# Nanobody edits against an anaerobic ribonucleoside-triphosphate reductase activating protein

The target is the anaerobic ribonucleoside-triphosphate reductase activating protein of Clostridium.

Target sequence: MNYAQIRKLDVTNGPNIRTTLFVSGCTHNCNGCFNKDQQNFNYGTPFTKETEDEFIKLTMNPMVKGVNILGGEPMQQIKDNTLLNLLRRIKKETKKPIWMWSGYTFEQIIDNPKRLELLKEVDVFNRWKI

Starting nanobody, numbered sequentially along the chain: EVQLLESGGGLVQPGGSLRLSCAASGRTFNIEETGWFRQAPGKGREFVATIRRSDGRTYYGDSVKGRFTISRDNSKNTAYLQMNSLRAEDTAVYYCAALEVLDEDSDPVITRLYWGQGTQVTVSS

Structure prediction before any mutation:
Amino acid sequence: MNYAQIRKLDVTNGPNIRTTLFVSGCTHNCNGCFNKDQQNFNYGTPFTKETEDEFIKLTMNPMVKGVNILGGEPMQQIKDNTLLNLLRRIKKETKKPIWMWSGYTFEQIIDNPKRLELLKEVDVFNRWKI
Amino acid sequence: EVQLLESGGGLVQPGGSLRLSCAASGRTFNIEETGWFRQAPGKGREFVATIRRSDGRTYYGDSVKGRFTISRDNSKNTAYLQMNSLRAEDTAVYYCAALEVLDEDSDPVITRLYWGQGTQVTVSS
């Protein structure tokens, strides 16, 4: 998994101050049209174990009231367990609420077992009208 | 906040029936979808059925179509899963889930997902 940005103290997405992860890569099915250049897994920076540890540390700041998962399409980050492991760790270690933004509907997510695993860890799910 | 209370699980023979109930309490007015999911030992959580409040449309997982029926009692804020022709592979913990739509006119649409604690269904001969 690659990420484009981490905002330590995000005031523009969701309520209060939040730590935000912007994942890299997005293809939405706009009537079967895909922009394959935006699926480039080499955009941004690799999300490593060191990145995960740093992200958890940032979320421990008392001013941070929650965690945002944004970027491209978080529900396309299912080829491995990198995102899933991060979400589970946030819930276990910080207990701060997790907000996620996606272009998928609820119905489109629940049919995919890997996406359902991610959704189970999310407290607020924000759906773009695409 | 919404709280979900599942009931109706138990032990049943193959070919038997059970009816699961999911009673919702708290801030229930904006629940748009209610559904059932299940998790067998050593497996991930699997979609079973959903019902949409606005139009009553139902959706089923392929493994349960024709055997399970989801329904809703609006007066009781309760969803039901009628499980007929039960098989050993239906053995699982069954979880109720509810999707609250906080603002359907916004973009993005803001939703919140709630999970029940689960009820055990065991199908054995």

All structures and changes in binding described here came from computation, not experiment.

## S106→K + L113→H

In the binder's CDR3, S106 made a backbone hydrogen bond with target K129, and L113 lay against target F106 and L119. The variant ranked level with the starting design, which remained the template. K106 kept the bond, while H113 traded the F106 contact for hydrogen bonds to the backbone of target L119 and V122. The polar gain may have offset the hydrophobic loss.

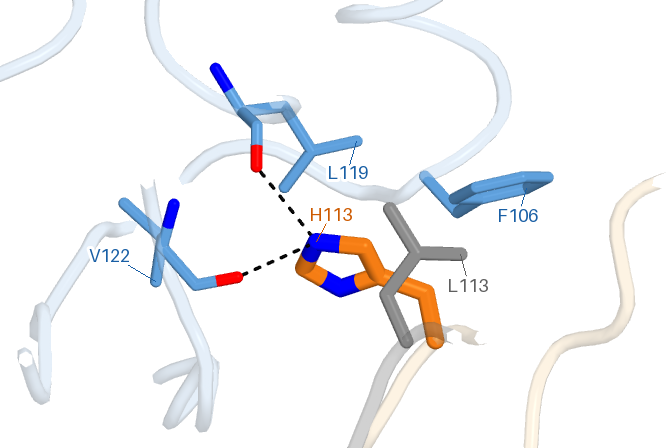
L113→H near target F106, L119 and V122, with the old side chain gray, the new one orange and target residues blue. These views use one predicted model apiece and draw its polar contacts as dashes; only those that persist from model to model count as bonds in the text.

## T50→M + D105→W

T50 in CDR2 only grazed target F106 and I110, and D105 in CDR3 hardly reached target K129. Predicted affinity decreased, and both edits were dropped. M50 met target F106 and W105 formed a backbone hydrogen bond with target K129, so the contacts did not explain the decline.

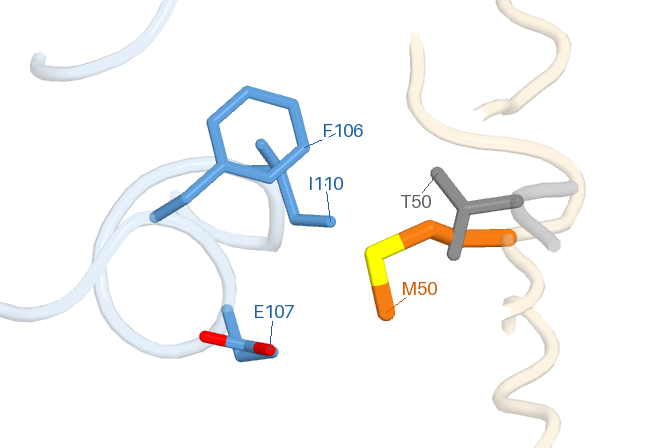
T50→M beside target F106, E107 and I110.

## D107→N + P108→F + V109→T

Binder D107 hydrogen-bonded to the backbone of target K129, and P108 rested on target W101, N126, R127 and W128. V109 paired backbones with target R127 and touched K129.

This variant ranked better and became the template. N107 now paired backbones with target K129, T109 preserved the bond to R127, and F108 contacted only W128. Binder E104 also gained a salt bridge with target K129. Longer pairing along the target's terminal strand may have helped, though no single edit could be credited.

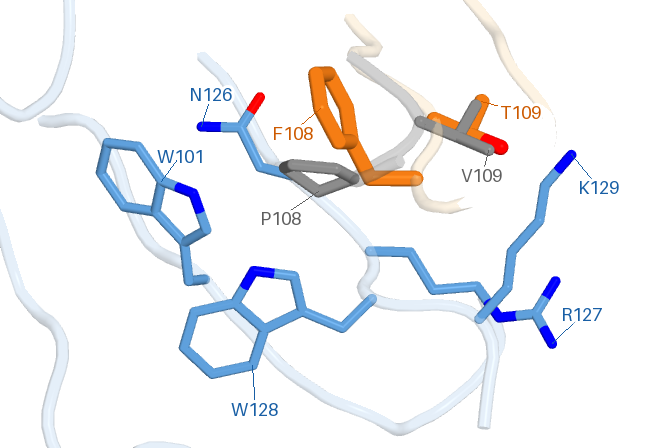
P108→F and V109→T with target W101 and N126 through K129.

## E33→K + Y59→K

E33 in CDR1 touched target F106 but sat near the like charge of target E107, which Y59 in CDR2 scarcely reached. Predicted affinity increased, and both lysines entered the template. K33 formed a salt bridge with target E107, while K59 bonded to that residue's backbone and bridged to target D111. Replacing repulsion with attraction at this acidic helix was the likely benefit.

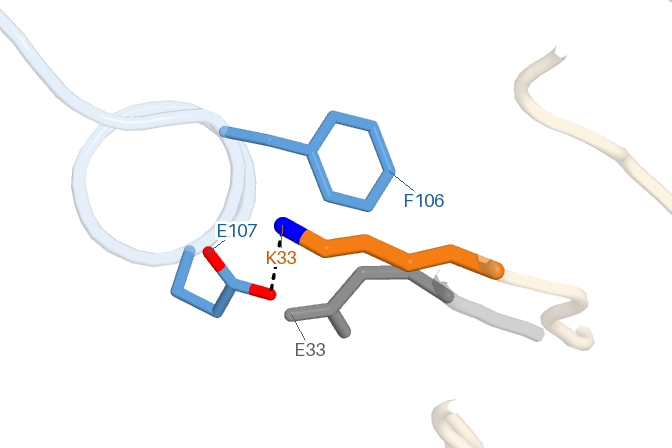
E33→K next to target F106 and E107.

## T50→L + N107→V + T111→Q

Binder T50 was still marginal to the interface, N107 paired with target K129, and T111 in CDR3 bonded to the backbone of target F125 through both main chain and side chain. The ranking hardly moved, so the template stood. L50 reached target F106 and E107, but Q111 lost the side-chain bond. Both backbone pairings survived, suggesting that they depended little on side-chain identity.

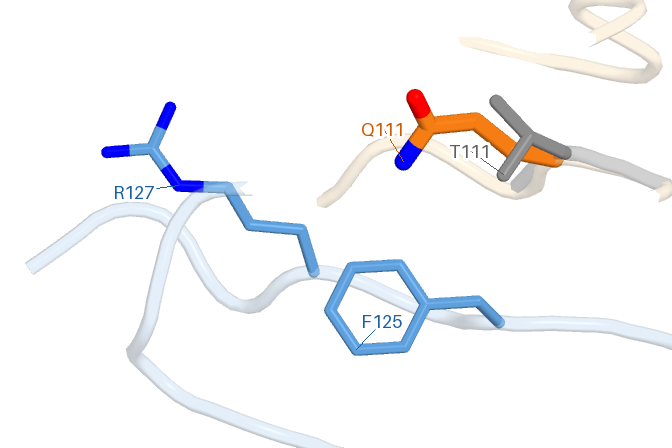
T111→Q alongside target F125 and R127.

## R112→F + L113→N

In CDR3, R112 leaned on target V124, while L113 touched target L119 and paired backbones with D123. The variant ranked far worse and was discarded. No reliable binding pose emerged. Placing a small polar side chain at the hydrophobic site of L113 may have been costly, but the edits were not separated.

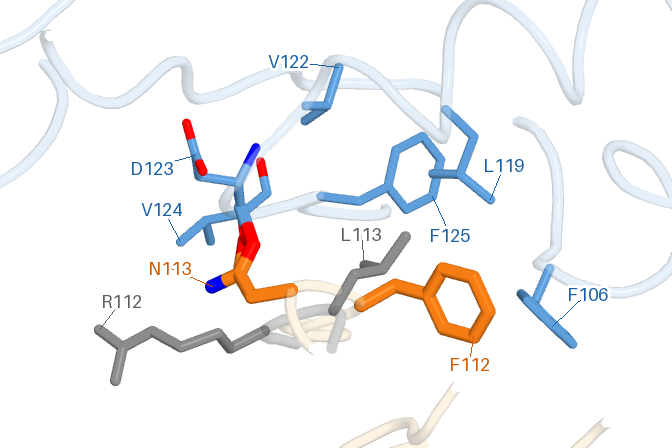
R112→F and L113→N with target F106, L119 and V122 through F125.

## T50→V + T111→M + R112→K

The template's T50 brushed target F106 and I110, T111 bonded to target F125, and R112 contacted target V124. Predicted affinity was essentially unchanged, and the template was retained. V50 and K112 behaved like their predecessors. M111 kept the backbone pairing and exchanged a side-chain hydrogen bond for packing against target F125, apparently an even trade.

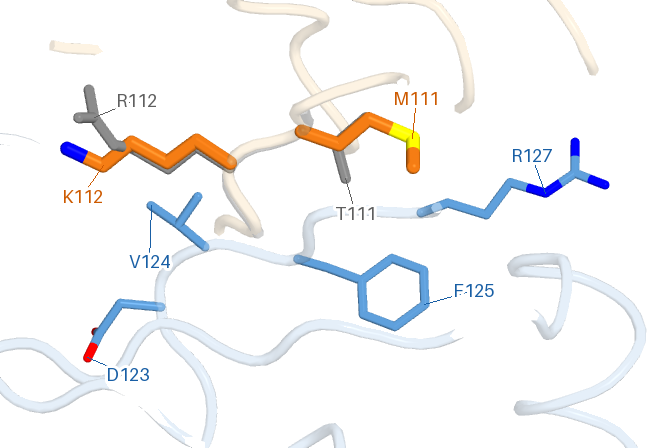
T111→M and R112→K beside target D123, V124, F125 and R127.

## K33→R + I110→W

Binder K33 held the salt bridge to target E107, and the binder's I110, in CDR3, touched target N126. The pair ranked worse and was not kept. R33 preserved the bridge and reached target F106, while W110 added a hydrogen bond to target N126. Binder R112 and L113 lost their contacts with target V124 and D123, but the contacts offered no clear cause.

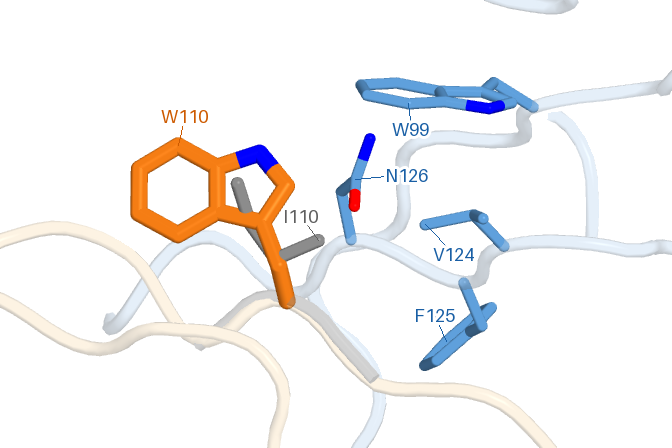
I110→W facing target W99, V124, F125 and N126.

## N107→D + F108→Y + L113→R

Binder N107 paired with target K129, F108 by now only skimmed target N126 through K129, and L113 contacted target L119 and D123. Predicted affinity fell sharply, leaving the template in place. The variant could not be positioned with confidence. Because the starting design had accommodated D107, the charged arginine at the hydrophobic site of L113 was a more plausible cause, though an unproven one.

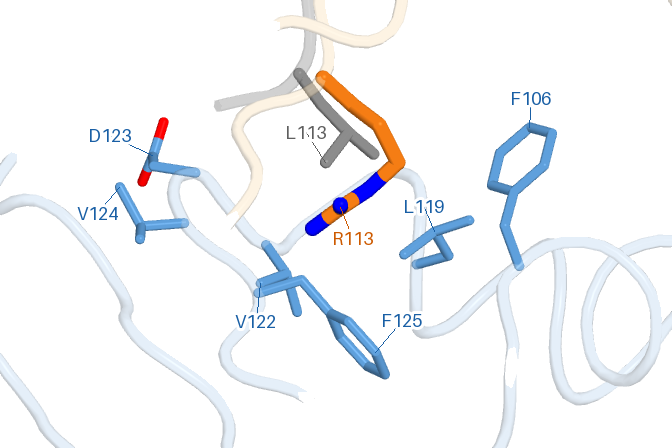
L113→R with target F106, L119 and V122 through F125.

## N107→H + F108→Y

These edits again replaced the binder's N107, paired with target K129, and its loosely engaged F108. The variant ranked about the same and was not adopted. H107 maintained the pairing, and Y108 lay against target W128. Tyrosine was thus tolerated here, strengthening the suspicion that L113→R had caused the previous decline.

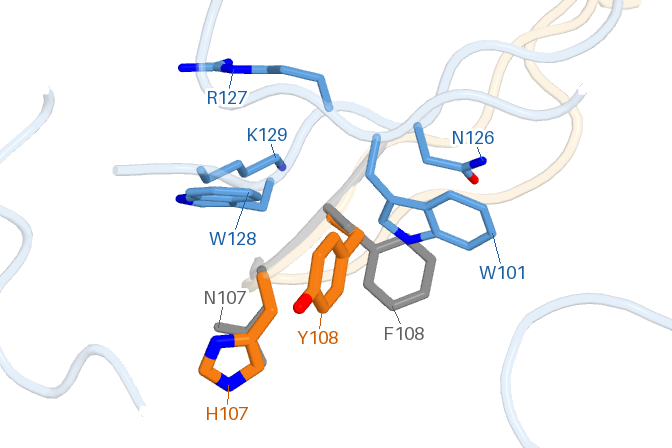
N107→H and F108→Y near target W101 and N126 through K129.

## F108→L + I110→R

Binder F108 had little hold on the target strand, and binder I110 touched only target N126. With both replaced, predicted affinity increased, giving a new template. L108 settled against target N126, R127 and W128. R110 extended across target W99, V124 and N126 and hydrogen-bonded to N126. Leucine probably fitted more closely than the rigid ring, while arginine supplied both a long packing surface and a polar tip.

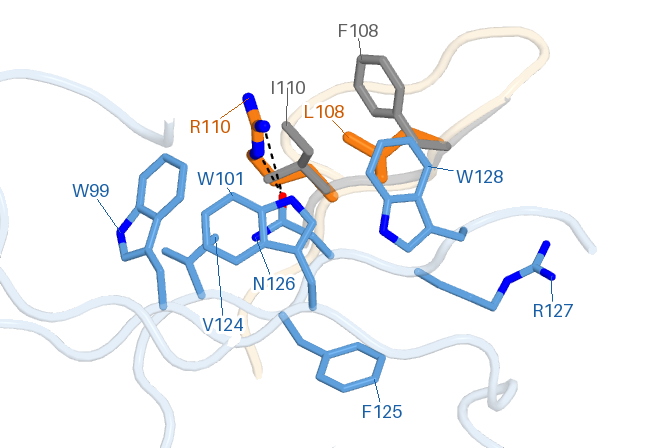
F108→L and I110→R with target W99, W101 and V124 through W128.

## L108→P + R110→I

Two starting residues were restored in place of binder L108, which covered target N126 through W128, and R110, which spanned target W99, V124 and N126. The result ranked far worse, and the template was kept. P108 still packed broadly, even reaching target W101, but binder I110 scarcely met the strand. Lost packing and hydrogen bonding at that position may have contributed.

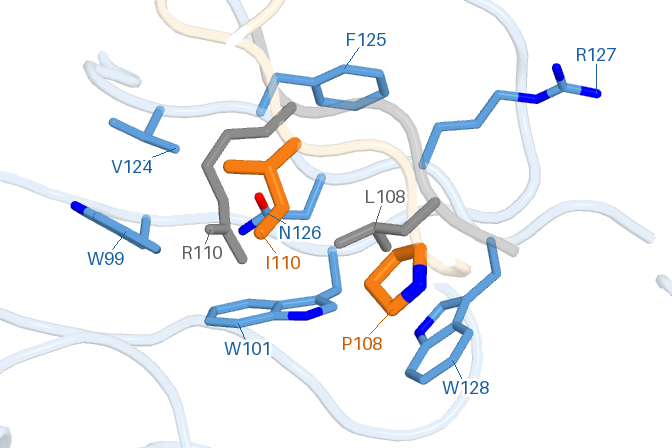
L108→P and R110→I with target W99, W101 and V124 through W128.

## D105→N + L108→P

In this template, D105 made a backbone hydrogen bond with target K129, and L108 lay along target N126 through W128. Predicted affinity decreased, so neither edit was carried forward. P108 touched the same residues, but N105 had no lasting contact. Binder E104 lost its salt bridge to target K129, and N107 lost its backbone pairing there. The looser hold on K129 could have reflected the missing negative charge, proline's constrained backbone, or both.

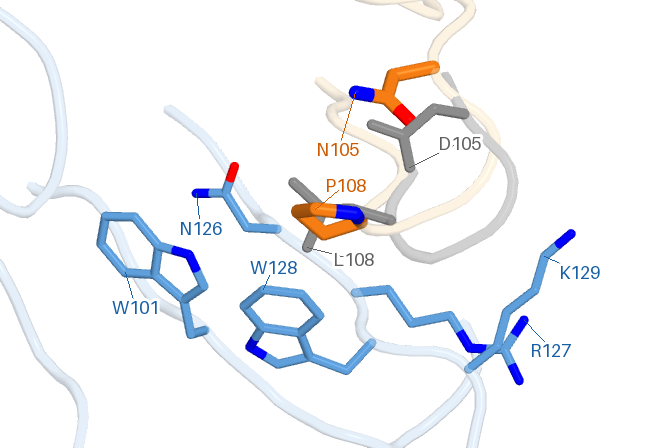
D105→N and L108→P beside target W101 and N126 through K129.

## K33→D + R112→F

Binder K33 touched target F106 and bridged to E107, while R112 now barely met target D123 and V124. This combination ranked worse and was set aside. F112 packed against both of those strand residues, but D33 put a negative charge near target E107. That repulsion likely cost more than binder R52 recovered by bridging to the same glutamate.

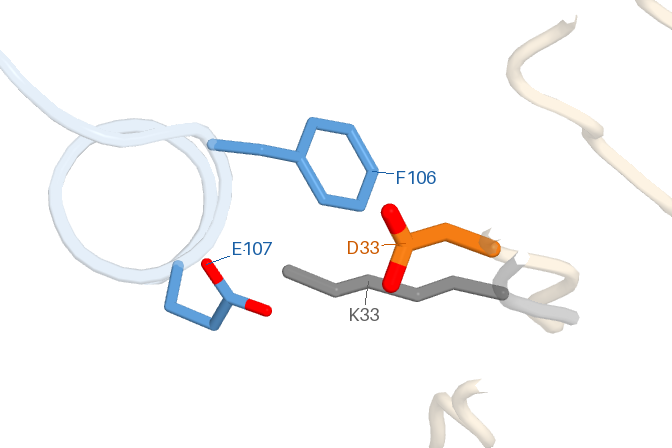
K33→D next to target F106 and E107.

## R110→I + T111→Y

Binder R110 contacted target W99, V124 and N126, and T111 bonded to target F125. Predicted affinity held steady, and the template was unchanged. Binder I110 touched only target N126, while Y111 kept the backbone pairing. Arginine was therefore dispensable in this setting, suggesting that proline, or its combination with isoleucine, drove the large decline seen with L108→P + R110→I.

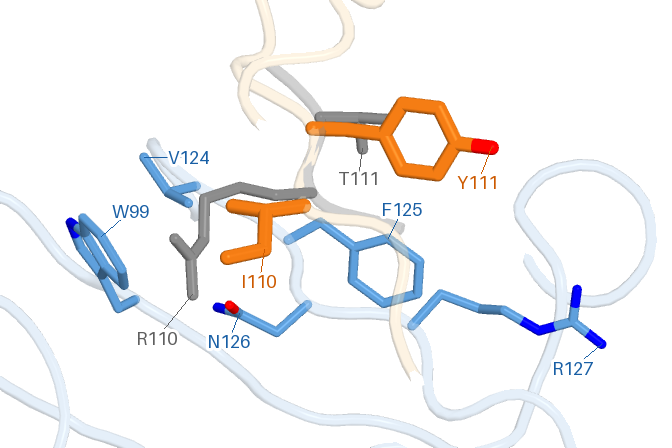
R110→I and T111→Y with target W99 and V124 through R127.

## The final design

The best design carried E33→K + Y59→K + D107→N + P108→L + V109→T + I110→R. It ranked far better than the start, with a confidently predicted interface.

Final sequence: EVQLLESGGGLVQPGGSLRLSCAASGRTFNIEKTGWFRQAPGKGREFVATIRRSDGRTKYGDSVKGRFTISRDNSKNTAYLQMNSLRAEDTAVYYCAALEVLDEDSNLTRTRLYWGQGTQVTVSS

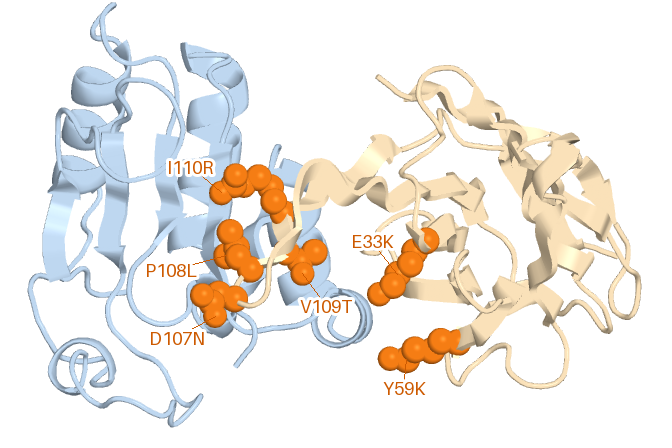
The final complex, with the target pale blue, the binder pale orange and side chains that differ from the start as orange spheres.

## What this target wants from a binder

The predictions favored positive charge at binder positions 33 and 59, opposite target E107 and D111, with lysine at both in the best design. They also favored CDR3 backbone pairing from positions 107, 109 and 111 to target K129, R127 and F125. Positions 107 and 111 accepted varied side chains. Leucine at 108 and arginine at 110 covered that strand well together, and acidic binder E104 complemented target K129.

Hydrophobic binder residues F37, F47, L99, L113 and W115 covered target F106, I110, L116 and L119, although histidine was tolerated at 113. The predictions argued against an acid at binder position 33, a return to proline at 108, and asparagine or arginine at 113, while enlarging position 50 brought no evident gain. Since every variant combined edits, these preferences remained inferences.